Mutations in a minibinder against a bacterial nucleotidyltransferase domain-containing protein

The starting design was a 64-residue minibinder that laid two helices and their connecting loop against a bacterial nucleotidyltransferase domain-containing protein. All structures and binding effects described here were predicted by computation rather than measured in a laboratory.

Target sequence: MVESCATKTRTARRWPLIGRRLPPDVSAALKDLKGALSRLYGERLRGVYLYGSYARGDYTADSDVDVLIVLEGPVRPGEEIGRYNDIVSDICLKYDLLISTLPVAEETFQKGPRSFFEPVRREAVLL

Starting binder sequence: SEEILRQMFEEARRIAKEEAFELNGGKTPMDAKSPEELIEIQKTYLRNAIRIYNEKLAELIAAA

The predicted pose of the binder on its target:
């Protein structure tokens, strides 16, 4: 049975085993990313979330992989990007993927601009 | 060798950052005023890094 039509009745963000629904290279890249971020941030890392088309299941070959990086405490996004940028670019090169990241404070994820964060919270999948 | 590839990564990232700075009108992620702007500044950098690395890799292969 072809499952492409059936996935429209169950949204991607409610899928408990994220790796089953992603292309193998995307799944492997996200696993490497989470591992590297965990080593970099330790307990400060509050969560890594997939959002966007890969979380919804409506990605195309040209879609970016959208990742939200939730950190404890105050976050200056440019500074955080500077800390992990080499990790992300290395993974992008290894898997030939564009992985966009957004580092946010836990507080901002819950209470930040609604036009951006409400849709993200609704679709986000914890990695 | 592994050291050559590491040096290519570092050089590609350096060049990509400089070019992305120009393409982003002199903005860095530190200057972003919205999540959308931050994402686009980062994507410009990442696209440039990927392109430059692939160009350097192709040059290395052609020289072998």
């Amino acid at each position: 049975m072809v499952e492409s039509c059936a996935t429209k009745t169950r949204t991607a963000r409610r899928w408990p085993l994220i790796g089953r629904r992603l292309p193998p290279d995307v799944s492997a890249a996200l696993k490497d990313l989470k591992g590297a971020l965990s080593r970099l941030y330790g307990e400060r890392l509050r969560g890594v979330y997939l959002y966007g088309s890969y979380a919804r299941g409506d990605y195309t070959a040209d879609s970016d992989v959208d990742v939200l990086i939730v950190l404890e405490g105050p976050v200056r996004p440019g500074e955080e990007i500077g800390r992990y940028n080499d990790i992300v670019s290395d993974i992008c090169l290894k898997y030939d993927l564009l992985i966009s990241t957004l580092p946010v404070a836990e507080e901002t994820f819950q209470k930040g601009p609604r036009s951006f964060f409400e849709p993200v919270r609704r679709e986000a999948v914890l990695l | 060798s592994e050291e050559i590839l590491r040096q290519m990564f570092e050089e590609a990232r350096r060049i990509a950052k400089e070019e992305a700075f120009e393409l982003n009108g002199g903005k860095t992620p530190m200057d972003a005023k919205s999540p959308e702007e931050l994402i686009e500044i980062q994507k410009t950098y990442l696209r440039n890094a990927i392109r430059i690395y692939n160009e350097k890799l192709a040059e290395l292969i052609a020289a072998a």

The binder's second helix supplied most of the interface. At its beginning, Pro35, Glu36 and Ile39 gathered around target Phe116, while Leu38 lay against target Pro77, Ile81 and Leu102. Binder Gln42 and Tyr45 hydrogen-bonded to target Thr101 and Asn85, respectively, and binder Lys43 paired with target Asp64. Further along, Leu46, Ile50 and Tyr53 covered a largely nonpolar target patch comprising Val88, Ser89, Cys92, Leu93 and Leu98. From the first helix, Phe9 also reached target Leu93, and Arg13 formed salt bridges with target Asp86 and Asp90.

Each variant was made from, and compared with, the best design so far, called the incumbent.

Variant 1. Mutating binder leucine 46 to serine was predicted to impair binding. Leu46 had rested against target Val88, Ser89 and Leu98, and a small polar side chain would probably cover that surface poorly. The variant could not be placed reliably, so its own contacts were unknown.

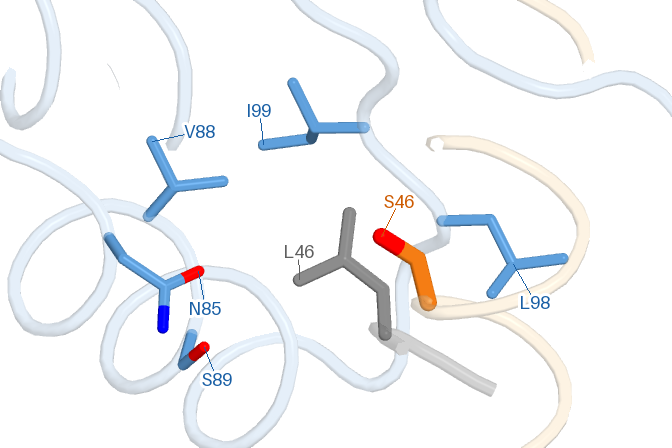
Binder leucine 46 (gray) to serine (orange), with target residues including Val88, Ser89 and Leu98 in blue. Throughout, dashed lines are the polar contacts of just the one model drawn; a bond that most other predictions lack is treated as absent in the text.

Variant 2. With glutamine 42 changed to serine, computed binding stayed about the same. Gln42 had hydrogen-bonded to both the backbone and side chain of target Thr101, whereas Ser42 made no lasting contact and the binder sat differently. Those bonds appeared dispensable, although the new pose may have compensated for them. The mutation was not kept.

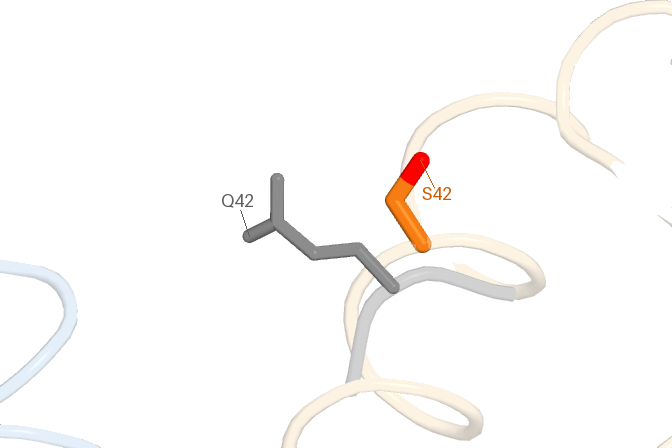
Glutamine 42 to serine, with the earlier binder superimposed on the new pose and no target residue near enough to draw.

Variant 3. Isoleucine 39 to tryptophan, together with lysine 43 to asparagine, had a negative predicted effect. No dependable pose emerged. The large indole may have fitted poorly where Ile39 had met target Phe116, and neutral asparagine could not reproduce the salt bridge to target Asp64. Either mutation could have been responsible.

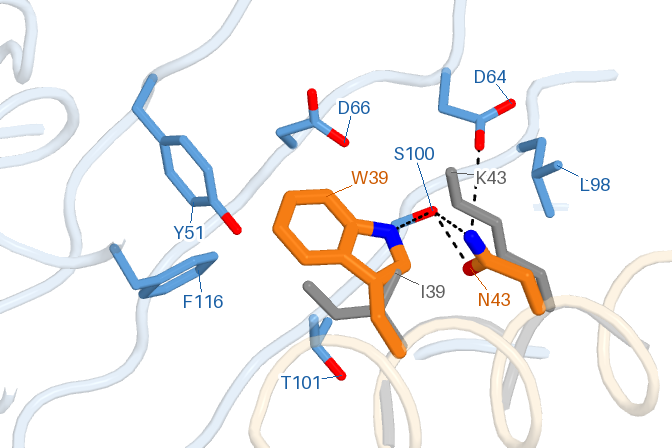
Isoleucine 39 to tryptophan and lysine 43 to asparagine, near target Asp64, Ser100 and Phe116.

Variant 4. A binder carrying tyrosine 45 to leucine and isoleucine 50 to leucine was predicted to bind worse. Leu45 lacked the hydroxyl that had bonded to target Asn85, while Leu50 altered the branching of a side chain facing target Cys92, Leu93 and Leu98. The resulting placement was uncertain, and the two effects could not be separated.

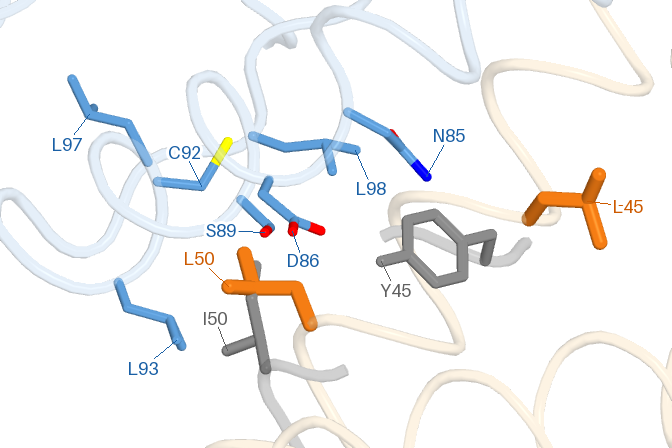
Tyrosine 45 to leucine and isoleucine 50 to leucine, overlaid on the earlier pose beside target Asn85, Cys92, Leu93 and Leu98.

Variant 5. On mutation of leucine 46 to alanine, computed binding went down. As with serine, there was no trustworthy pose. Since alanine is nonpolar, the two results together suggested that the problem was lost bulk against target Val88, Ser89 and Leu98, rather than polarity alone.

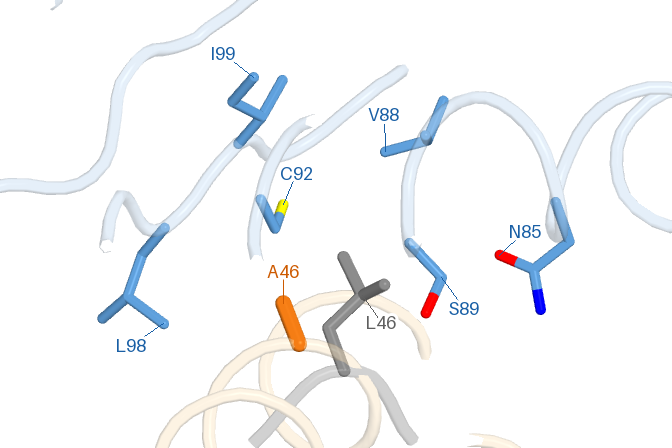
Leucine 46 to alanine, with target Val88, Ser89, Cys92 and Leu98.

Variant 6. Changing isoleucine 50 to methionine was predicted to improve binding greatly. Met50 retained the contacts with target Cys92, Leu93 and Leu98 and extended to Asp96 and Leu97 in the target loop. Its longer, flexible, unbranched side chain plausibly followed this surface more closely. Nearby, binder Leu46 gained contact with target Cys92, and binder Tyr45 met target Ser89 but lost its hydrogen bond to Asn85. This variant became the incumbent.

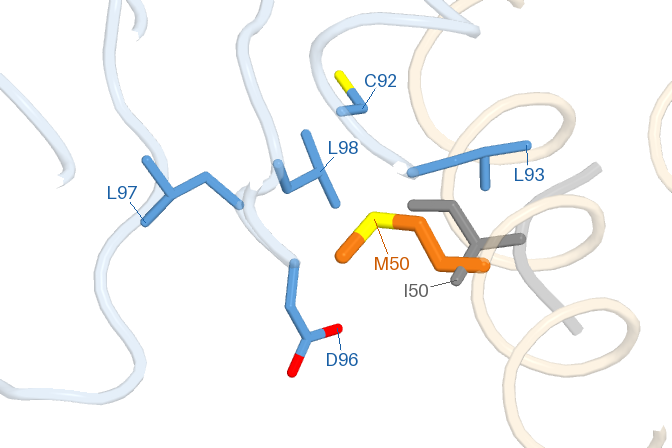
Isoleucine 50 to methionine, with target Cys92, Leu93, Asp96, Leu97 and Leu98.

Variant 7. When methionine 30 was changed to glutamate and leucine 46 to tyrosine, the modelled interface deteriorated sharply. Met30 had touched target Gly78 and Glu79, where another negative charge might be repelled. Tyrosine may also have been too large for the space leucine occupied among target Val88, Ser89, Cys92 and Leu98. Without a reliable pose or separate mutations, both explanations remained conjectures.

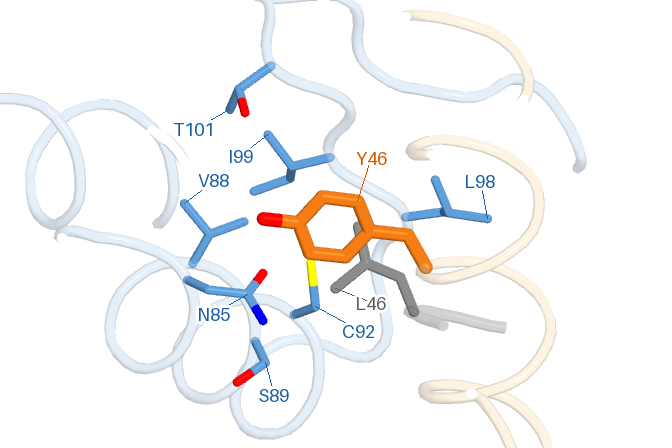
Leucine 46 to tyrosine, overlaid on the earlier pose with target Val88, Ser89, Cys92 and Leu98.

Variant 8. The predicted effect of proline 29 to glutamine with methionine 30 to arginine was strongly negative. Gln29 still met target Ile81 and added Gly78, but Arg30 only grazed Gly78 and lost target Glu79 despite its complementary charge. Binder Phe9 also lost target Asp90, although binder Arg47 gained a salt bridge to target Asp64. Losing either proline's rigidity or methionine's packing may have unsettled the binder loop.

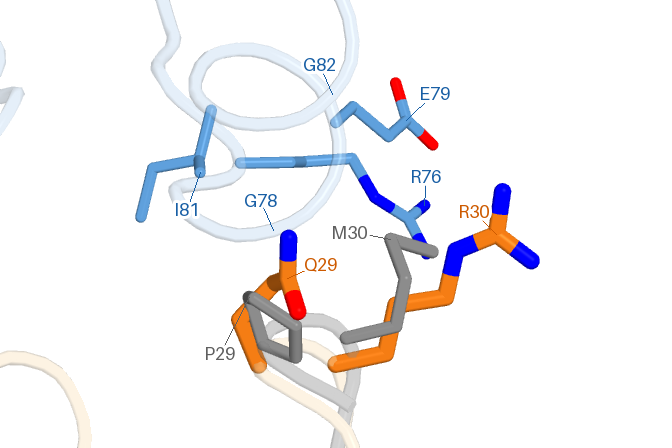
Proline 29 to glutamine and methionine 30 to arginine, near target Gly78, Glu79 and Ile81.

Variant 9. With alanine 49 to leucine and asparagine 54 to lysine, computed binding went up. Ala49 had scarcely reached target Leu93, whereas Leu49 lay against both Ser89 and Leu93. Lys54 replaced a hydrogen bond to target Asp96 with a salt bridge. Added nonpolar coverage, charge pairing or both apparently outweighed the contacts lost by binder Tyr45, Leu46 and Met50 with target Ser89, Val88 and Cys92, respectively. Both mutations were carried forward.

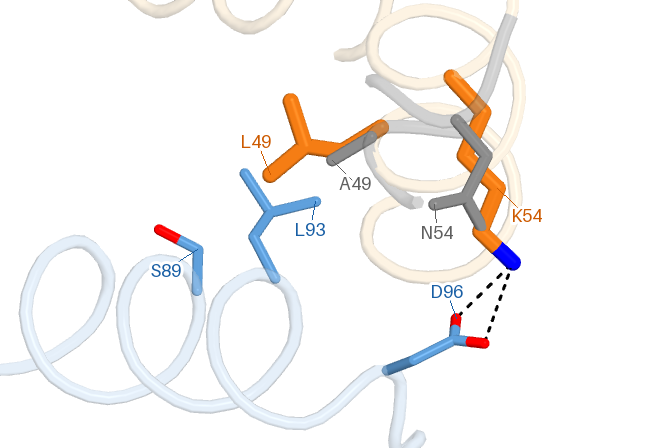
Alanine 49 to leucine and asparagine 54 to lysine, with target Ser89, Leu93 and Asp96.

Variant 10. Isoleucine 4 to leucine left predicted binding essentially unchanged. Neither side chain, near the start of the first helix, made persistent contact with the target, and the incumbent was retained.

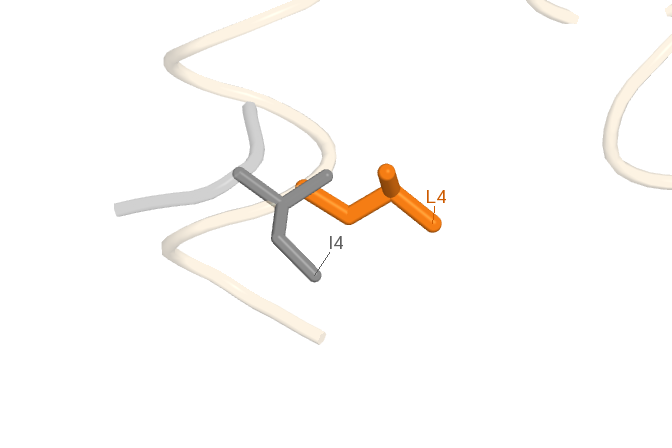
Isoleucine 4 to leucine, with no target residue near enough to draw.

Variant 11. After mutation of isoleucine 39 to phenylalanine, the design was predicted to bind far worse. Phe39 touched target Leu102 and Phe116, just as Ile39 did in the incumbent. However, binder Pro35 lost target Phe116 and Phe117, and binder Glu36 lost Phe116. The larger ring seemed to preserve its own contacts by displacing those of its neighbors.

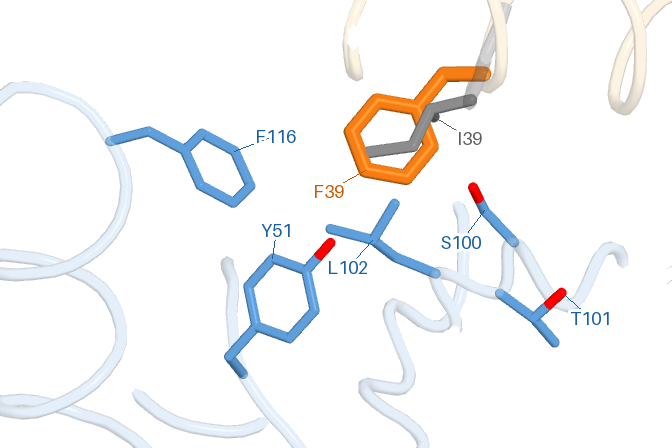
Isoleucine 39 to phenylalanine, beside target Leu102 and Phe116.

Variant 12. Arginine 47 to glutamine was predicted to impair binding. Both residues lay against target Leu98, and binder Lys43 lost its contact with target Ser100. These contacts explained little, though removing a positive charge in the vicinity of target Asp64 may have contributed.

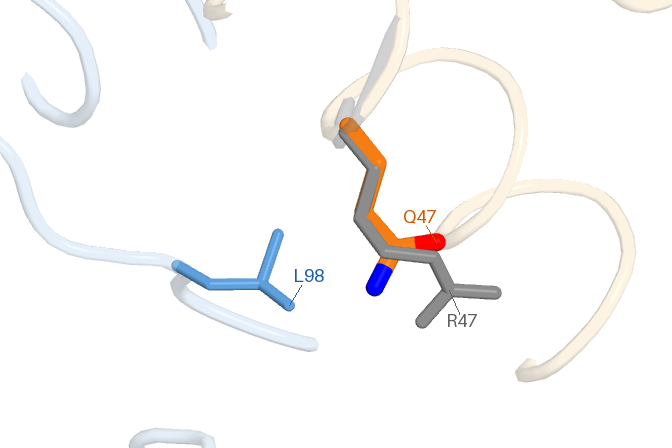
Arginine 47 to glutamine, beside target Leu98.

Variant 13. Combining glutamine 42 to arginine with the reversion of leucine 49 to alanine sent computed binding steeply down. Arg42 gave up target Thr101 for contact with Ile81 and a hydrogen bond to Asn85, while Ala49 lost target Ser89 and only brushed Leu93. On the first helix, Phe9 lost target Asp90 and Leu93, Arg13 shifted its packing from target Asp86 to Leu93, and Lys17 gained salt bridges to both aspartates. The new charge pairs apparently did not offset the lost packing, but neither mutation could be blamed alone.

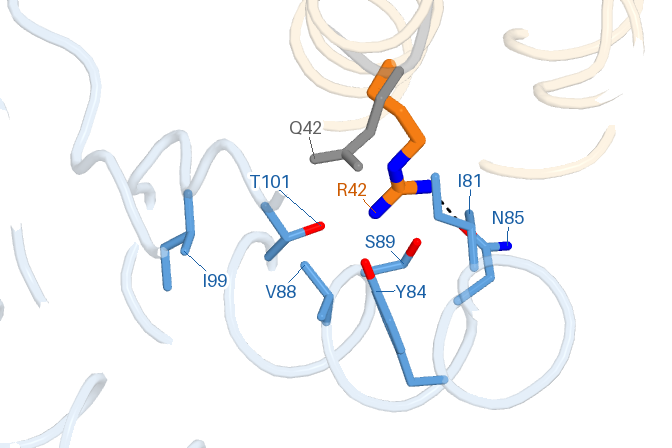
Glutamine 42 to arginine, with target Ile81, Asn85 and Thr101.

Variant 14. The predicted effect of leucine 46 to isoleucine was neutral. Ile46 kept target Cys92 and Leu98 while losing Ser89, suggesting that the position tolerated a different shape if size and nonpolar character were preserved. The incumbent kept Leu46.

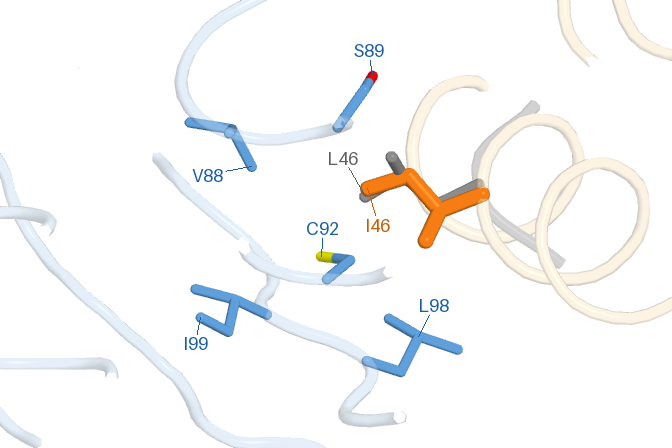
Leucine 46 to isoleucine, with target Ser89, Cys92 and Leu98.

Variant 15. With methionine 30 changed to valine, the design was predicted to bind about as well as the incumbent, which stayed in place. Val30 touched target Gly78 but no longer Glu79, so that second contact appeared to matter little.

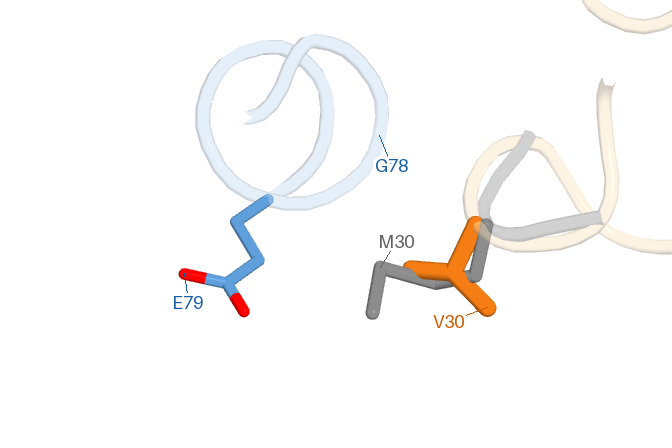
Methionine 30 to valine, beside target Gly78 and Glu79.

Variant 16. On changing arginine 13 to lysine and glutamine 42 to tyrosine, the modelled interface improved. Tyr42 traded the bonds to target Thr101 for a seat against Ile81, Tyr84, Asn85 and Val88 on the target helix, including a hydrogen bond to Asn85. An aromatic ring with a polar tip plausibly suited this mixed surface. Lys13 kept the salt bridge to target Asp86 but lost arginine's links to Asp90 and Ser89. Elsewhere, binder Tyr45 gained hydrogen bonds to target Asn85 and Ser89, and binder Phe9 reached Ser89, while binder Pro35 and Leu46 lost target Leu102 and Ser89, respectively. Neither mutation was tested alone, and both entered the incumbent.

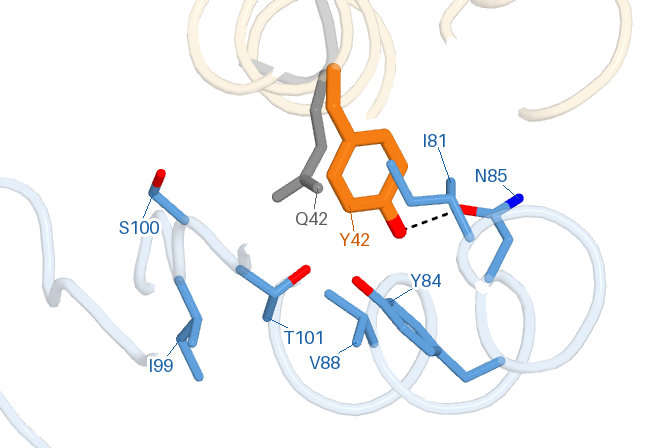
Glutamine 42 to tyrosine, with target Ile81, Tyr84, Asn85, Val88 and Thr101.

Variant 17. Glycine 25 to lysine with threonine 44 to serine made no appreciable difference to computed binding. Neither the loop position nor the helical one engaged the target consistently, before or after mutation, and the pair was not adopted.

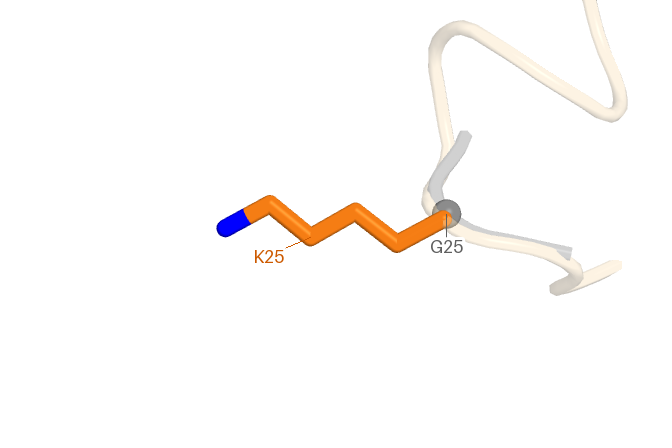
Glycine 25 to lysine, with no target residue close enough to show.

The best design overall was variant 16, which had a confidently modelled interface and was predicted to bind far better than the starting design. It carried arginine 13 to lysine, glutamine 42 to tyrosine, alanine 49 to leucine, isoleucine 50 to methionine and asparagine 54 to lysine.

Final binder sequence: SEEILRQMFEEAKRIAKEEAFELNGGKTPMDAKSPEELIEIYKTYLRNLMRIYKEKLAELIAAA

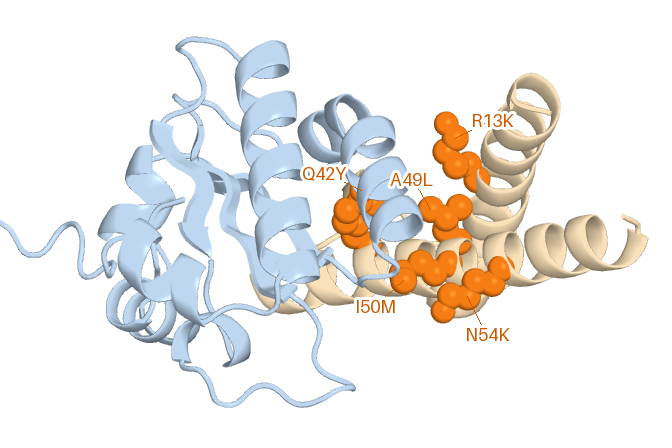
The final complex, with the target in pale blue, the binder in pale orange and side chains that differ from the start as orange spheres.

Taken together, the predictions favored close nonpolar coverage of the target from Val88 to Leu98 by the binder's second helix. Methionine at binder position 50 gave the clearest individual gain, and position 46 suited leucine or isoleucine rather than a small residue. Binder Leu49, Tyr53 and Phe9 completed the cover over target Leu93. The favored design also set tyrosines at positions 42 and 45 around target Asn85, and lysines at 13, 43 and 54 opposite target Asp86, Asp64 and Asp96, although these positions were supported only by contacts and paired mutations. At position 47, arginine was preferred to glutamine.

The predictions argued against a bulky aromatic residue at binder position 39, where isoleucine left room for Pro35 and Glu36 against target Phe116. They also disfavored replacing Pro29 and Met30 together with long polar side chains, whereas the smaller, nonpolar valine was tolerated at position 30.